# A nanobody against a helical face of a Mesorhizobium DUF982 protein

This site posed a problem of mixed chemistry. On its largely helical surface, leucine, isoleucine and alanine lay among glutamine, glutamate and arginine, so a binder had to cover hydrophobic patches without stranding the polar groups beside them. The target was a DUF982 domain-containing protein from Mesorhizobium, possibly just one domain of it, and the binder was a 112-residue nanobody (VHH).

Target sequence: MTAFVPITIYLNHRPMVVASIADAAKALQQPWPSMDKPSRIEAIRMIEECLAGHCSHQAAFAAFEAAATEQGLHKQKPPSEGLKKFDGVAEDLM

Starting nanobody: EVQLVESGGGLVQAGGSLRLSCVASGITLGGKFMAWYRQPPGNERDWVATIIAELASYADSVKGRFTVSRDNAKNTLYLQMNSLEPEDTATYYCWDPVRNIWGQGTLVTVSS

Predicted starting complex, target first:
Amino acid sequence: MTAFVPITIYLNHRPMVVASIADAAKALQQPWPSMDKPSRIEAIRMIEECLAGHCSHQAAFAAFEAAATEQGLHKQKPPSEGLKKFDGVAEDLM
Amino acid sequence: EVQLVESGGGLVQAGGSLRLSCVASGITLGGKFMAWYRQPPGNERDWVATIIAELASYADSVKGRFTVSRDNAKNTLYLQMNSLEPEDTATYYCWDPVRNIWGQGTLVTVSS
């Protein structure tokens, strides 16, 4: 099975659930806010290799998630980051 | 040196068909991510179609009328355009996003 949890991204004002490498490929085939950021390019390369049988699905999916996060497509609606840090200690630093 | 060269554009009447070609050199297309974009006169480039391996996706405006494909023996990407409409008038480009290579474009004019 997969070593990753499915994610939901918002692309072109529509939600899309990405649960497989094929879903990630389909998402990358559509226009993104930036088409030339290095993280998106790397995600495409990783998925090309995965479809050719040369890379782990976990690694390719991680590259996809990083690209989506960098462009604000994944977890776009977070709790205020200021509120997390406003309590005096960043939760992930503890 | 990696190059992409489009051809097959021209003048066609509404309802007609054209097949565009994009010949790659310096790389082997294989199952690589490739896209077609178009730029209507006086407008920005619009996405038309994308292919990776055997997976193809299309803009809503061209679904059912356009088909992207490739012939790896000829190292060529194709765009089959059927039921052409005047709004399809544009310069058509093929694009390799991983290498950030665009072709020079081929003009398609659809007369009413």
């Amino acid at each position: 099975m997969t070593a990753f949890v499915p994610i939901t991204i918002y692309l072109n004002h529509r939600p899309m659930v990405v649960a497989s490498i094929a879903d990630a490929a389909k998402a990358l085939q559509q226009p993104w806010p930036s088409m030339d950021k290095p993280s998106r390019i790397e995600a495409i390369r990783m998925i090309e290799e995965c479809l050719a049988g040369h890379c782990s699905h976990q690694a390719a999916f991680a590259a996809f998630e990083a690209a989506a996060t960098e462009q604000g497509l994944h977890k776009q609606k977070p709790p205020s980051e200021g509120l997390k840090k406003f309590d005096g200690v960043a939760e992930d630093l503890m | 040196e990696v190059q992409l060269v489009e051809s097959g554009g021209g003048l066609v009447q509404a309802g007609g068909s054209l097949r565009l070609s994009c010949v790659a050199s310096g790389i082997t297309l294989g199952g690589k991510f490739m896209a077609w974009y178009r730029q209507p006169p006086g407008n920005e480039r619009d996405w038309v179609a994308t292919i990776i391996a055997e997976l193809a996706s299309y803009a809503d405006s061209v679904k059912g009328r356009f088909t992207v494909s490739r012939d790896n023996a000829k190292n060529t990407l194709y765009l089959q355009m059927n039921s052409l409409e005047p709004e399809d008038t544009a310069t058509y480009y093929c694009w390799d996003p991983v290498r950030n290579i665009w072709g020079q474009g081929t003009l398609v004019t659809v007369s009413s």

Every structure and binding effect described here was computed, and none was measured. Residues are numbered sequentially along each chain, not by an antibody scheme. Each variant was built on the current lead, the best design up to that point, and compared with it.

## 1. F33→L, L55→F and W95→V

The first variant changed a residue in each CDR. F33 in CDR1 lay against the target's L28, Q29, I44 and E48, and its backbone hydrogen-bonded to E48. L55 in CDR2 made a backbone hydrogen bond to target Q29, and W95 in CDR3 rested on target M35.

Modeled together, the substitutions appeared to impair binding severely, and the starting design remained the lead. The variant could not be placed reliably on the target, so its contacts could not be read and no single substitution could be blamed.

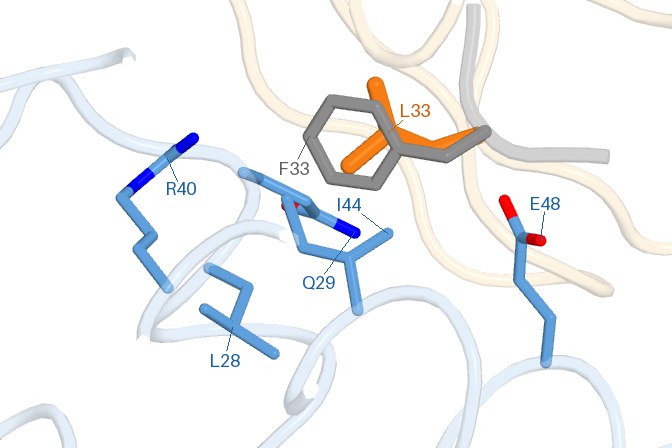
F33→L, with the old side chain in gray, the new one in orange and target residues L28, Q29, R40, I44 and E48 in blue. Throughout, dashed lines are the polar contacts of just the one model drawn; some don't hold up in repeat predictions, and the text doesn't count them.

## 2. I52→V

I52 in CDR2 touched the target's Q29, E48 and L51. Per the model, shortening it to valine probably enhanced recognition greatly, and this variant became the current lead.

V52 kept Q29 and L51 but no longer reached E48, while the binder's F33 gained contact with target I47. Removing a methyl group may have eased crowding near the glutamate and let the neighboring ring settle against the helix.

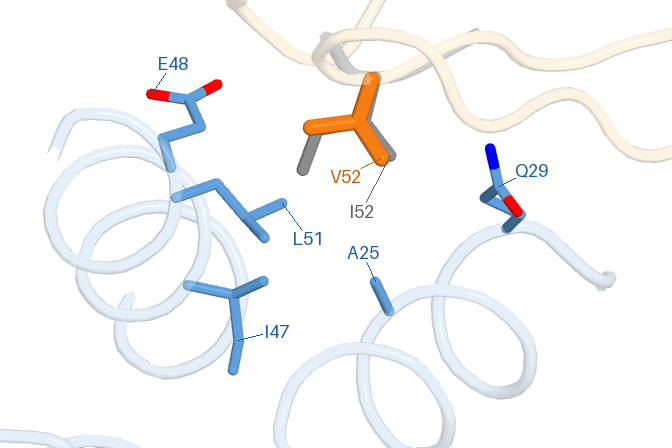
I52→V beside target residues A25, Q29, I47, E48 and L51.

## 3. F33→M

The ring of F33 now touched target L28, Q29, I44, I47 and E48. With methionine in its place, predicted affinity fell sharply, and the lead was unchanged.

M33 kept L28, Q29, I44 and the backbone bond to E48, and added A25, but lost its packing against I47 and E48. The binder shifted and made some new contacts, including a hydrogen bond from its Y37 to the backbone of Q29. However, framework W47 left target Q30 and P31, and binder T50 lost its backbone bond to Q29. In these surroundings, the ring seemed to help hold the binder's orientation.

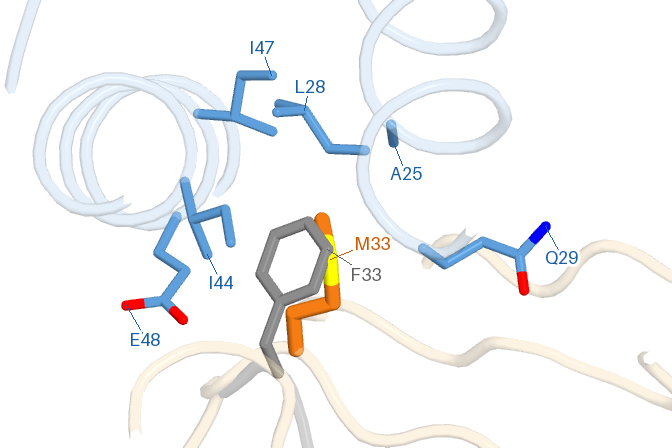
F33→M among target residues A25, L28, Q29, I44, I47 and E48.

## 4. G30→E

G30 in CDR1 had no persistent contact with the target. The predicted effect of G30→E on binding, judged against the current lead, was a large reduction, and it was set aside.

E30 did not engage the target either, so the contacts offered no explanation. Replacing glycine restricts the backbone, which might have altered this version of the loop.

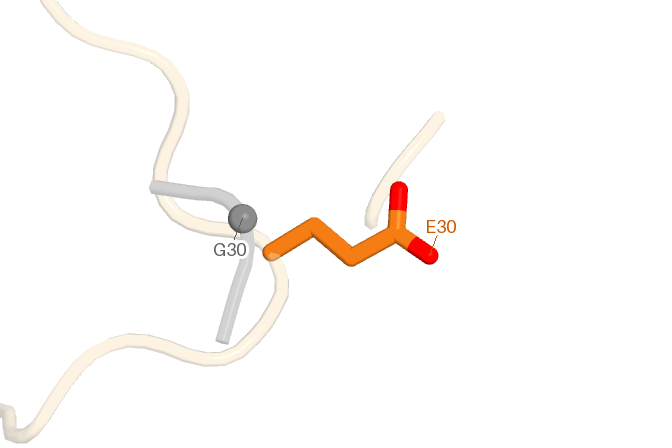
G30→E, with no target residue near enough to be drawn.

## 5. G31→F

The next residue in CDR1, G31, also stood clear of the target. Modeling a phenylalanine there appeared to impair binding, and the lead stayed as it was.

The new ring did reach the target, at E48 and A52. Laying a hydrophobic group against a carboxylate may have cost more in lost hydration than the small alanine could repay.

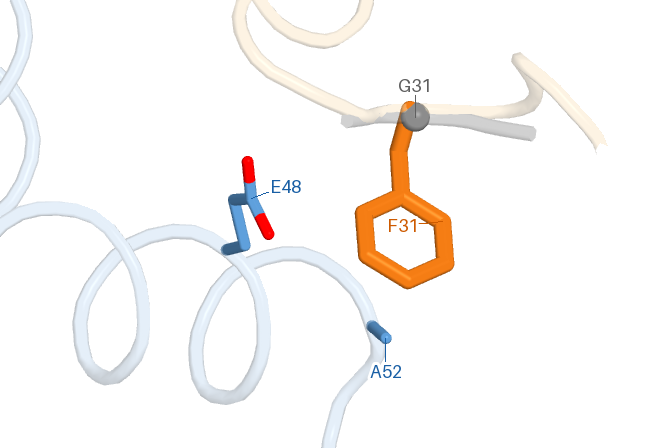
G31→F next to target residues E48 and A52.

## 6. A56→T

A56 in CDR2 only grazed the target's K26 and Q29. Per the model, threonine probably impaired recognition badly, so alanine stayed.

T56 made no lasting contact. Elsewhere, binder F33 lost I47, W47 lost Q30 and P31, and V52 came against E48. The β-branched side chain may have reshaped CDR2 enough to unseat residues well beyond it.

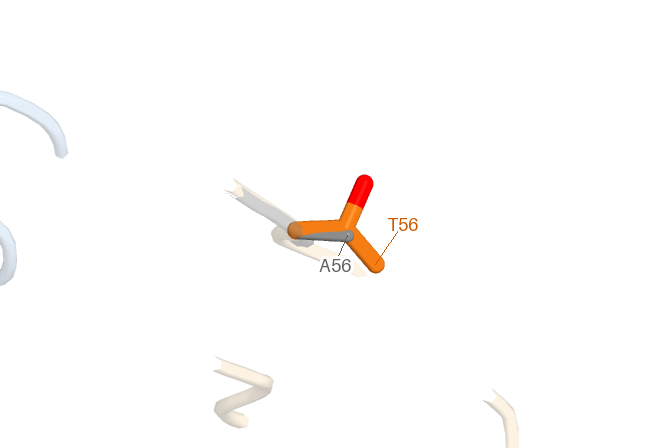
A56→T, with the old binder laid onto the new pose and no target residue close enough to show.

## 7. G30→E, G31→F and F33→M

This variant combined the CDR1 substitutions of variants 3, 4 and 5. In the lead, neither glycine engaged the target, while F33 spanned L28, Q29, I44, I47 and E48. With all three changes, predicted affinity rose, and the variant became the current lead, although each substitution alone had been unfavorable.

E30 still made no contact. M33 touched L28, Q29 and I44 and kept the backbone bond to E48. F31 now lay on L51 and A52, a more hydrophobic seat than it had found alone. Perhaps the slimmer methionine and the altered loop let it get there, but the gain could be credited only to the combination.

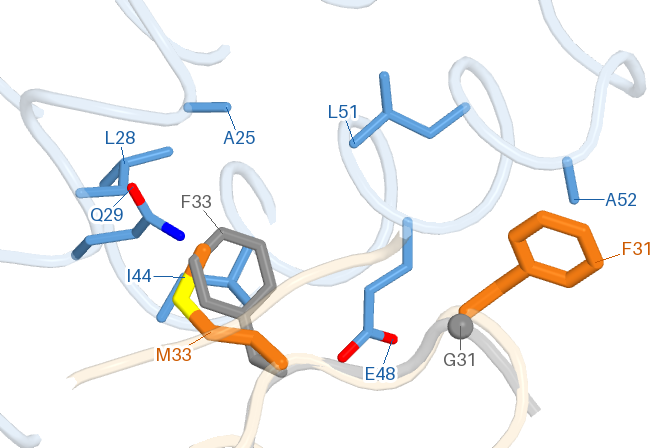
F33→M and G31→F against target residues L28, Q29, I44, E48, L51 and A52.

## 8. L55→V

In the new lead, L55 touched target A22 and made its backbone hydrogen bond to Q29. The computed effect of L55→V on binding was a reduction, and leucine was retained.

V55 preserved that bond but fell short of A22, and binder T50 lost its own backbone bond to Q29. Leucine's extra reach probably helped brace CDR2 around the glutamine.

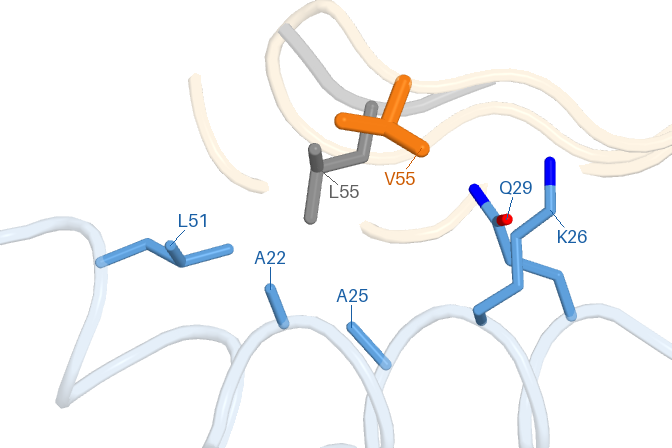
L55→V near target residues A22, A25, K26, Q29 and L51.

## 9. F31→S

F31 covered the target's L51 and A52. A serine modeled in its place appeared to weaken binding greatly, and the lead stood.

S31 merely brushed E48. Backbone hydrogen bonds from binder T50 to Q29 and from binder A56 to K26 also disappeared. A small polar side chain could not cover the hydrophobic patch, and its loosening effect seemed to spread to CDR2.

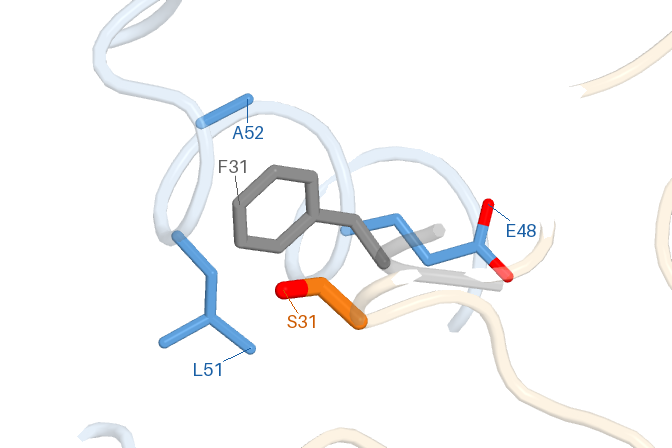
F31→S with target residues E48, L51 and A52.

## 10. M33→F, V52→L and P97→V

M33 lay against target L28, Q29 and I44, V52 against Q29 and L51, and P97 in CDR3 against I44. Per the model, replacing all three probably impaired recognition, and none of the changes was kept.

The restored F33 held Q29, I44 and the backbone bond to E48, but missed L28. L52 exchanged Q29 for A25, and V97 only skimmed I41 and I44. Binder W47 lost Q30, T50 lost its bond to the Q29 backbone, and A56 lost its bond to K26. Added bulk at 33 and 52 or the loss of proline's rigidity could each have contributed.

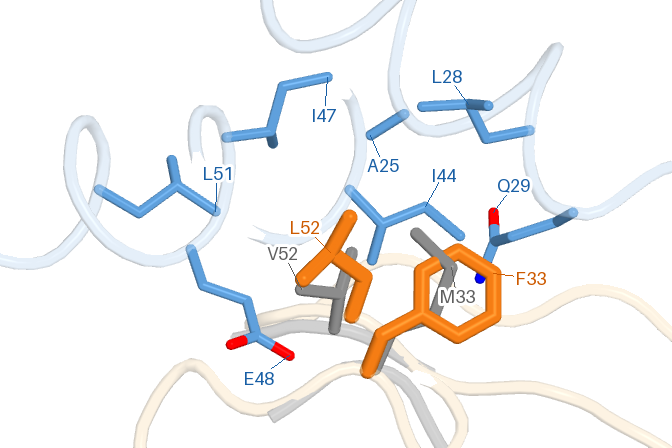
M33→F and V52→L among target residues A25, L28, Q29, I44, E48 and L51.

## 11. V98→L

V98 in CDR3 sat against target I44. With leucine there, predicted affinity dropped steeply, so valine stayed.

L98 actually touched more of the helix, reaching I41, I44 and R45. Yet binder W47 lost Q30, and the backbone bonds from T50 to Q29 and from A56 to K26 broke. The longer side chain may have acted as a wedge, gaining local contact while lifting CDR2 away.

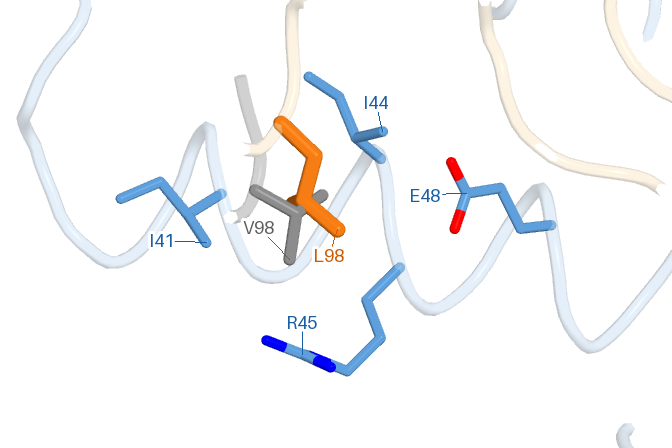
V98→L facing target residues I41, I44, R45 and E48.

## 12. M34→I

M34 in CDR1 made no sustained contact with the target. Judged against the current lead, the predicted effect of M34→I on binding was an improvement, and this variant took over as lead.

I34 did not touch the target either. The only new feature was framework K63 lying near target R14, a pairing of like charges that could hardly explain the gain. Position 34 usually points into a nanobody's core, so isoleucine may have steadied CDR1 from beneath.

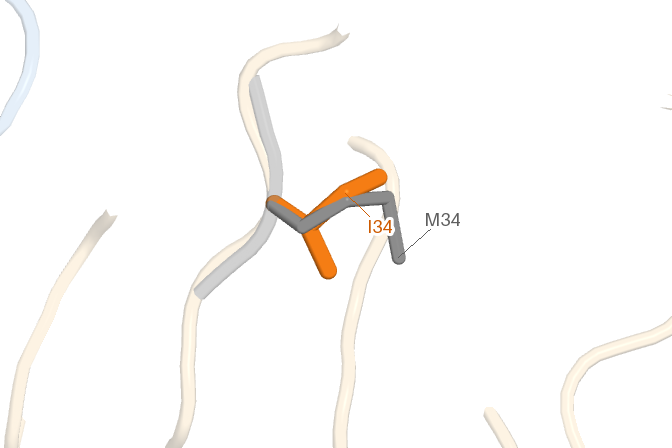
M34→I, with no target residue within drawing range.

## 13. F31→W

F31 still rested on target L51 and A52. The modeled tryptophan appeared to leave binding essentially unaffected, and the lead kept phenylalanine.

W31 covered the same residues. The patch seemed to accept either aromatic ring while offering nothing extra to the larger one.

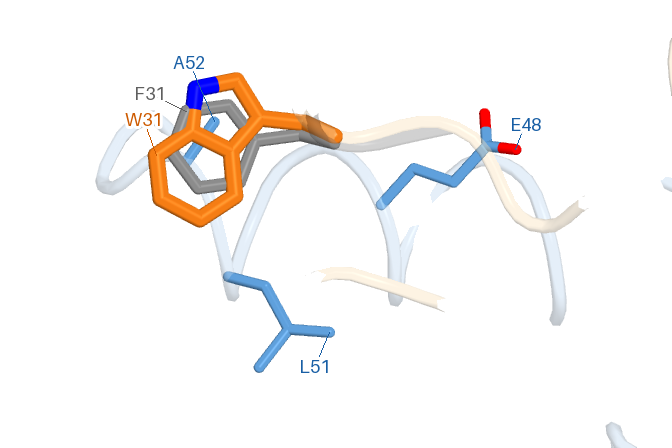
F31→W alongside target residues E48, L51 and A52.

## 14. F31→I

Here the ring on target L51 and A52 was exchanged for a branched aliphatic side chain. Per the model, F31→I probably impaired recognition, and it was not adopted.

I31 touched E48 and A52 but missed L51, and binder K32 lost its contact with E48. This echoed variant 5, where phenylalanine sat on the same pair. Hydrophobicity alone appeared insufficient at position 31 unless the side chain reached L51.

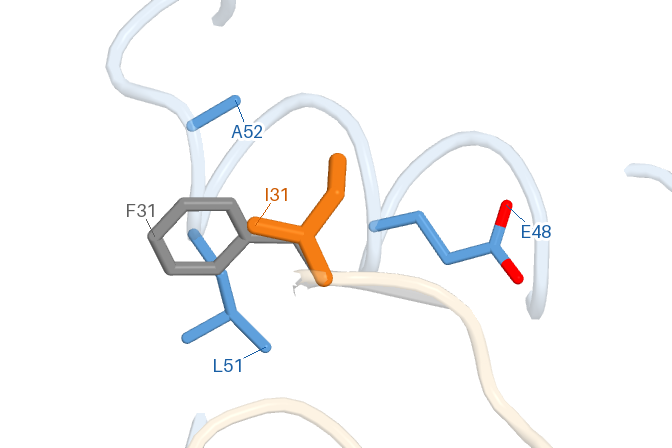
F31→I by target residues E48, L51 and A52.

## 15. R99→G

R99 in CDR3 made only glancing contact with target E48. With glycine there, predicted affinity stayed about where it was, and the lead retained arginine.

G99 had no contact, but binder K32 formed a salt bridge with E48. The arginine may have contributed little, or the lysine may have made up for its loss.

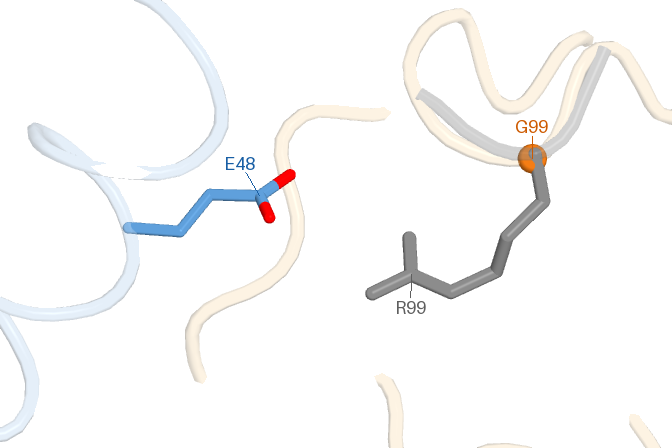
R99→G and target residue E48.

## 16. V52→Q

V52 lay between the target's Q29 and L51. The predicted effect of V52→Q on binding was a reduction relative to the lead, so valine was kept.

Q52 held only L51. Binder M33 gained A25 and S57 gained a backbone bond to Q29, but W47 lost its packing against Q29, T50 lost its backbone bond to it, and A53 left L51. A longer, polar side chain probably fitted poorly in this tight spot.

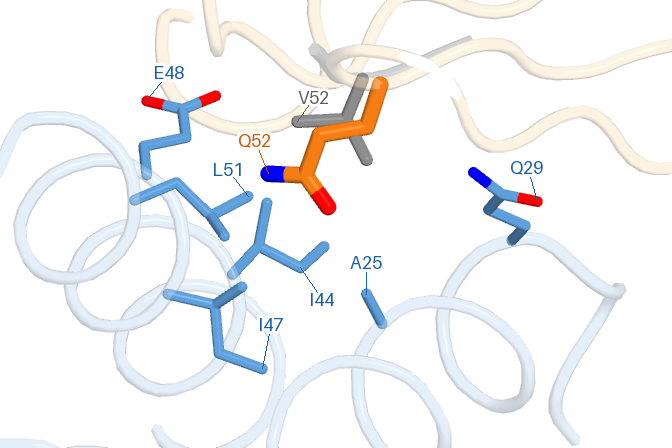
V52→Q amid target residues A25, Q29, I44, I47, E48 and L51.

## What this target wants from a binder

The best design was variant 12, carrying G30→E, G31→F, F33→M, M34→I and I52→V. It was predicted to bind far better than the starting nanobody, and its interface was modeled with confidence.

Final nanobody: EVQLVESGGGLVQAGGSLRLSCVASGITLEFKMIAWYRQPPGNERDWVATIVAELASYADSVKGRFTVSRDNAKNTLYLQMNSLEPEDTATYYCWDPVRNIWGQGTLVTVSS

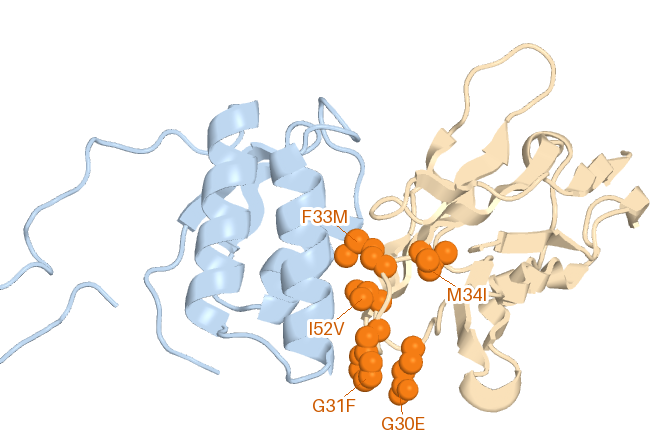
The whole final complex, with the target in pale blue, the binder in pale orange and the side chains that differ from the start as orange spheres.

The predictions favored a close fit around target Q29, which was hydrogen-bonded by the binder's W47, T50, L55 and S57. Within CDR2, they preferred a compact hydrophobic valine at 52 beside L51, a leucine at 55 long enough to reach A22, and alanine over threonine at 56.

In CDR1, they favored an aromatic residue at 31 covering target L51 and A52, and methionine at 33 against L28, Q29 and I44. F31 and M33 helped only as a set with E30, and isoleucine at 34 added a further predicted gain without touching the target. In CDR3, P97 and V98 lay on target I44 and W95 on M35, although only V98 was tested alone. Framework D60 formed a salt bridge with target R14, while the binder's R99 appeared dispensable.

The predictions argued against serine or isoleucine at 31, longer side chains at 52 and 98, and splitting up the CDR1 set. Above all, they disfavored gaining a local contact at the cost of the hydrogen bonds and packing around target Q29, Q30 and P31.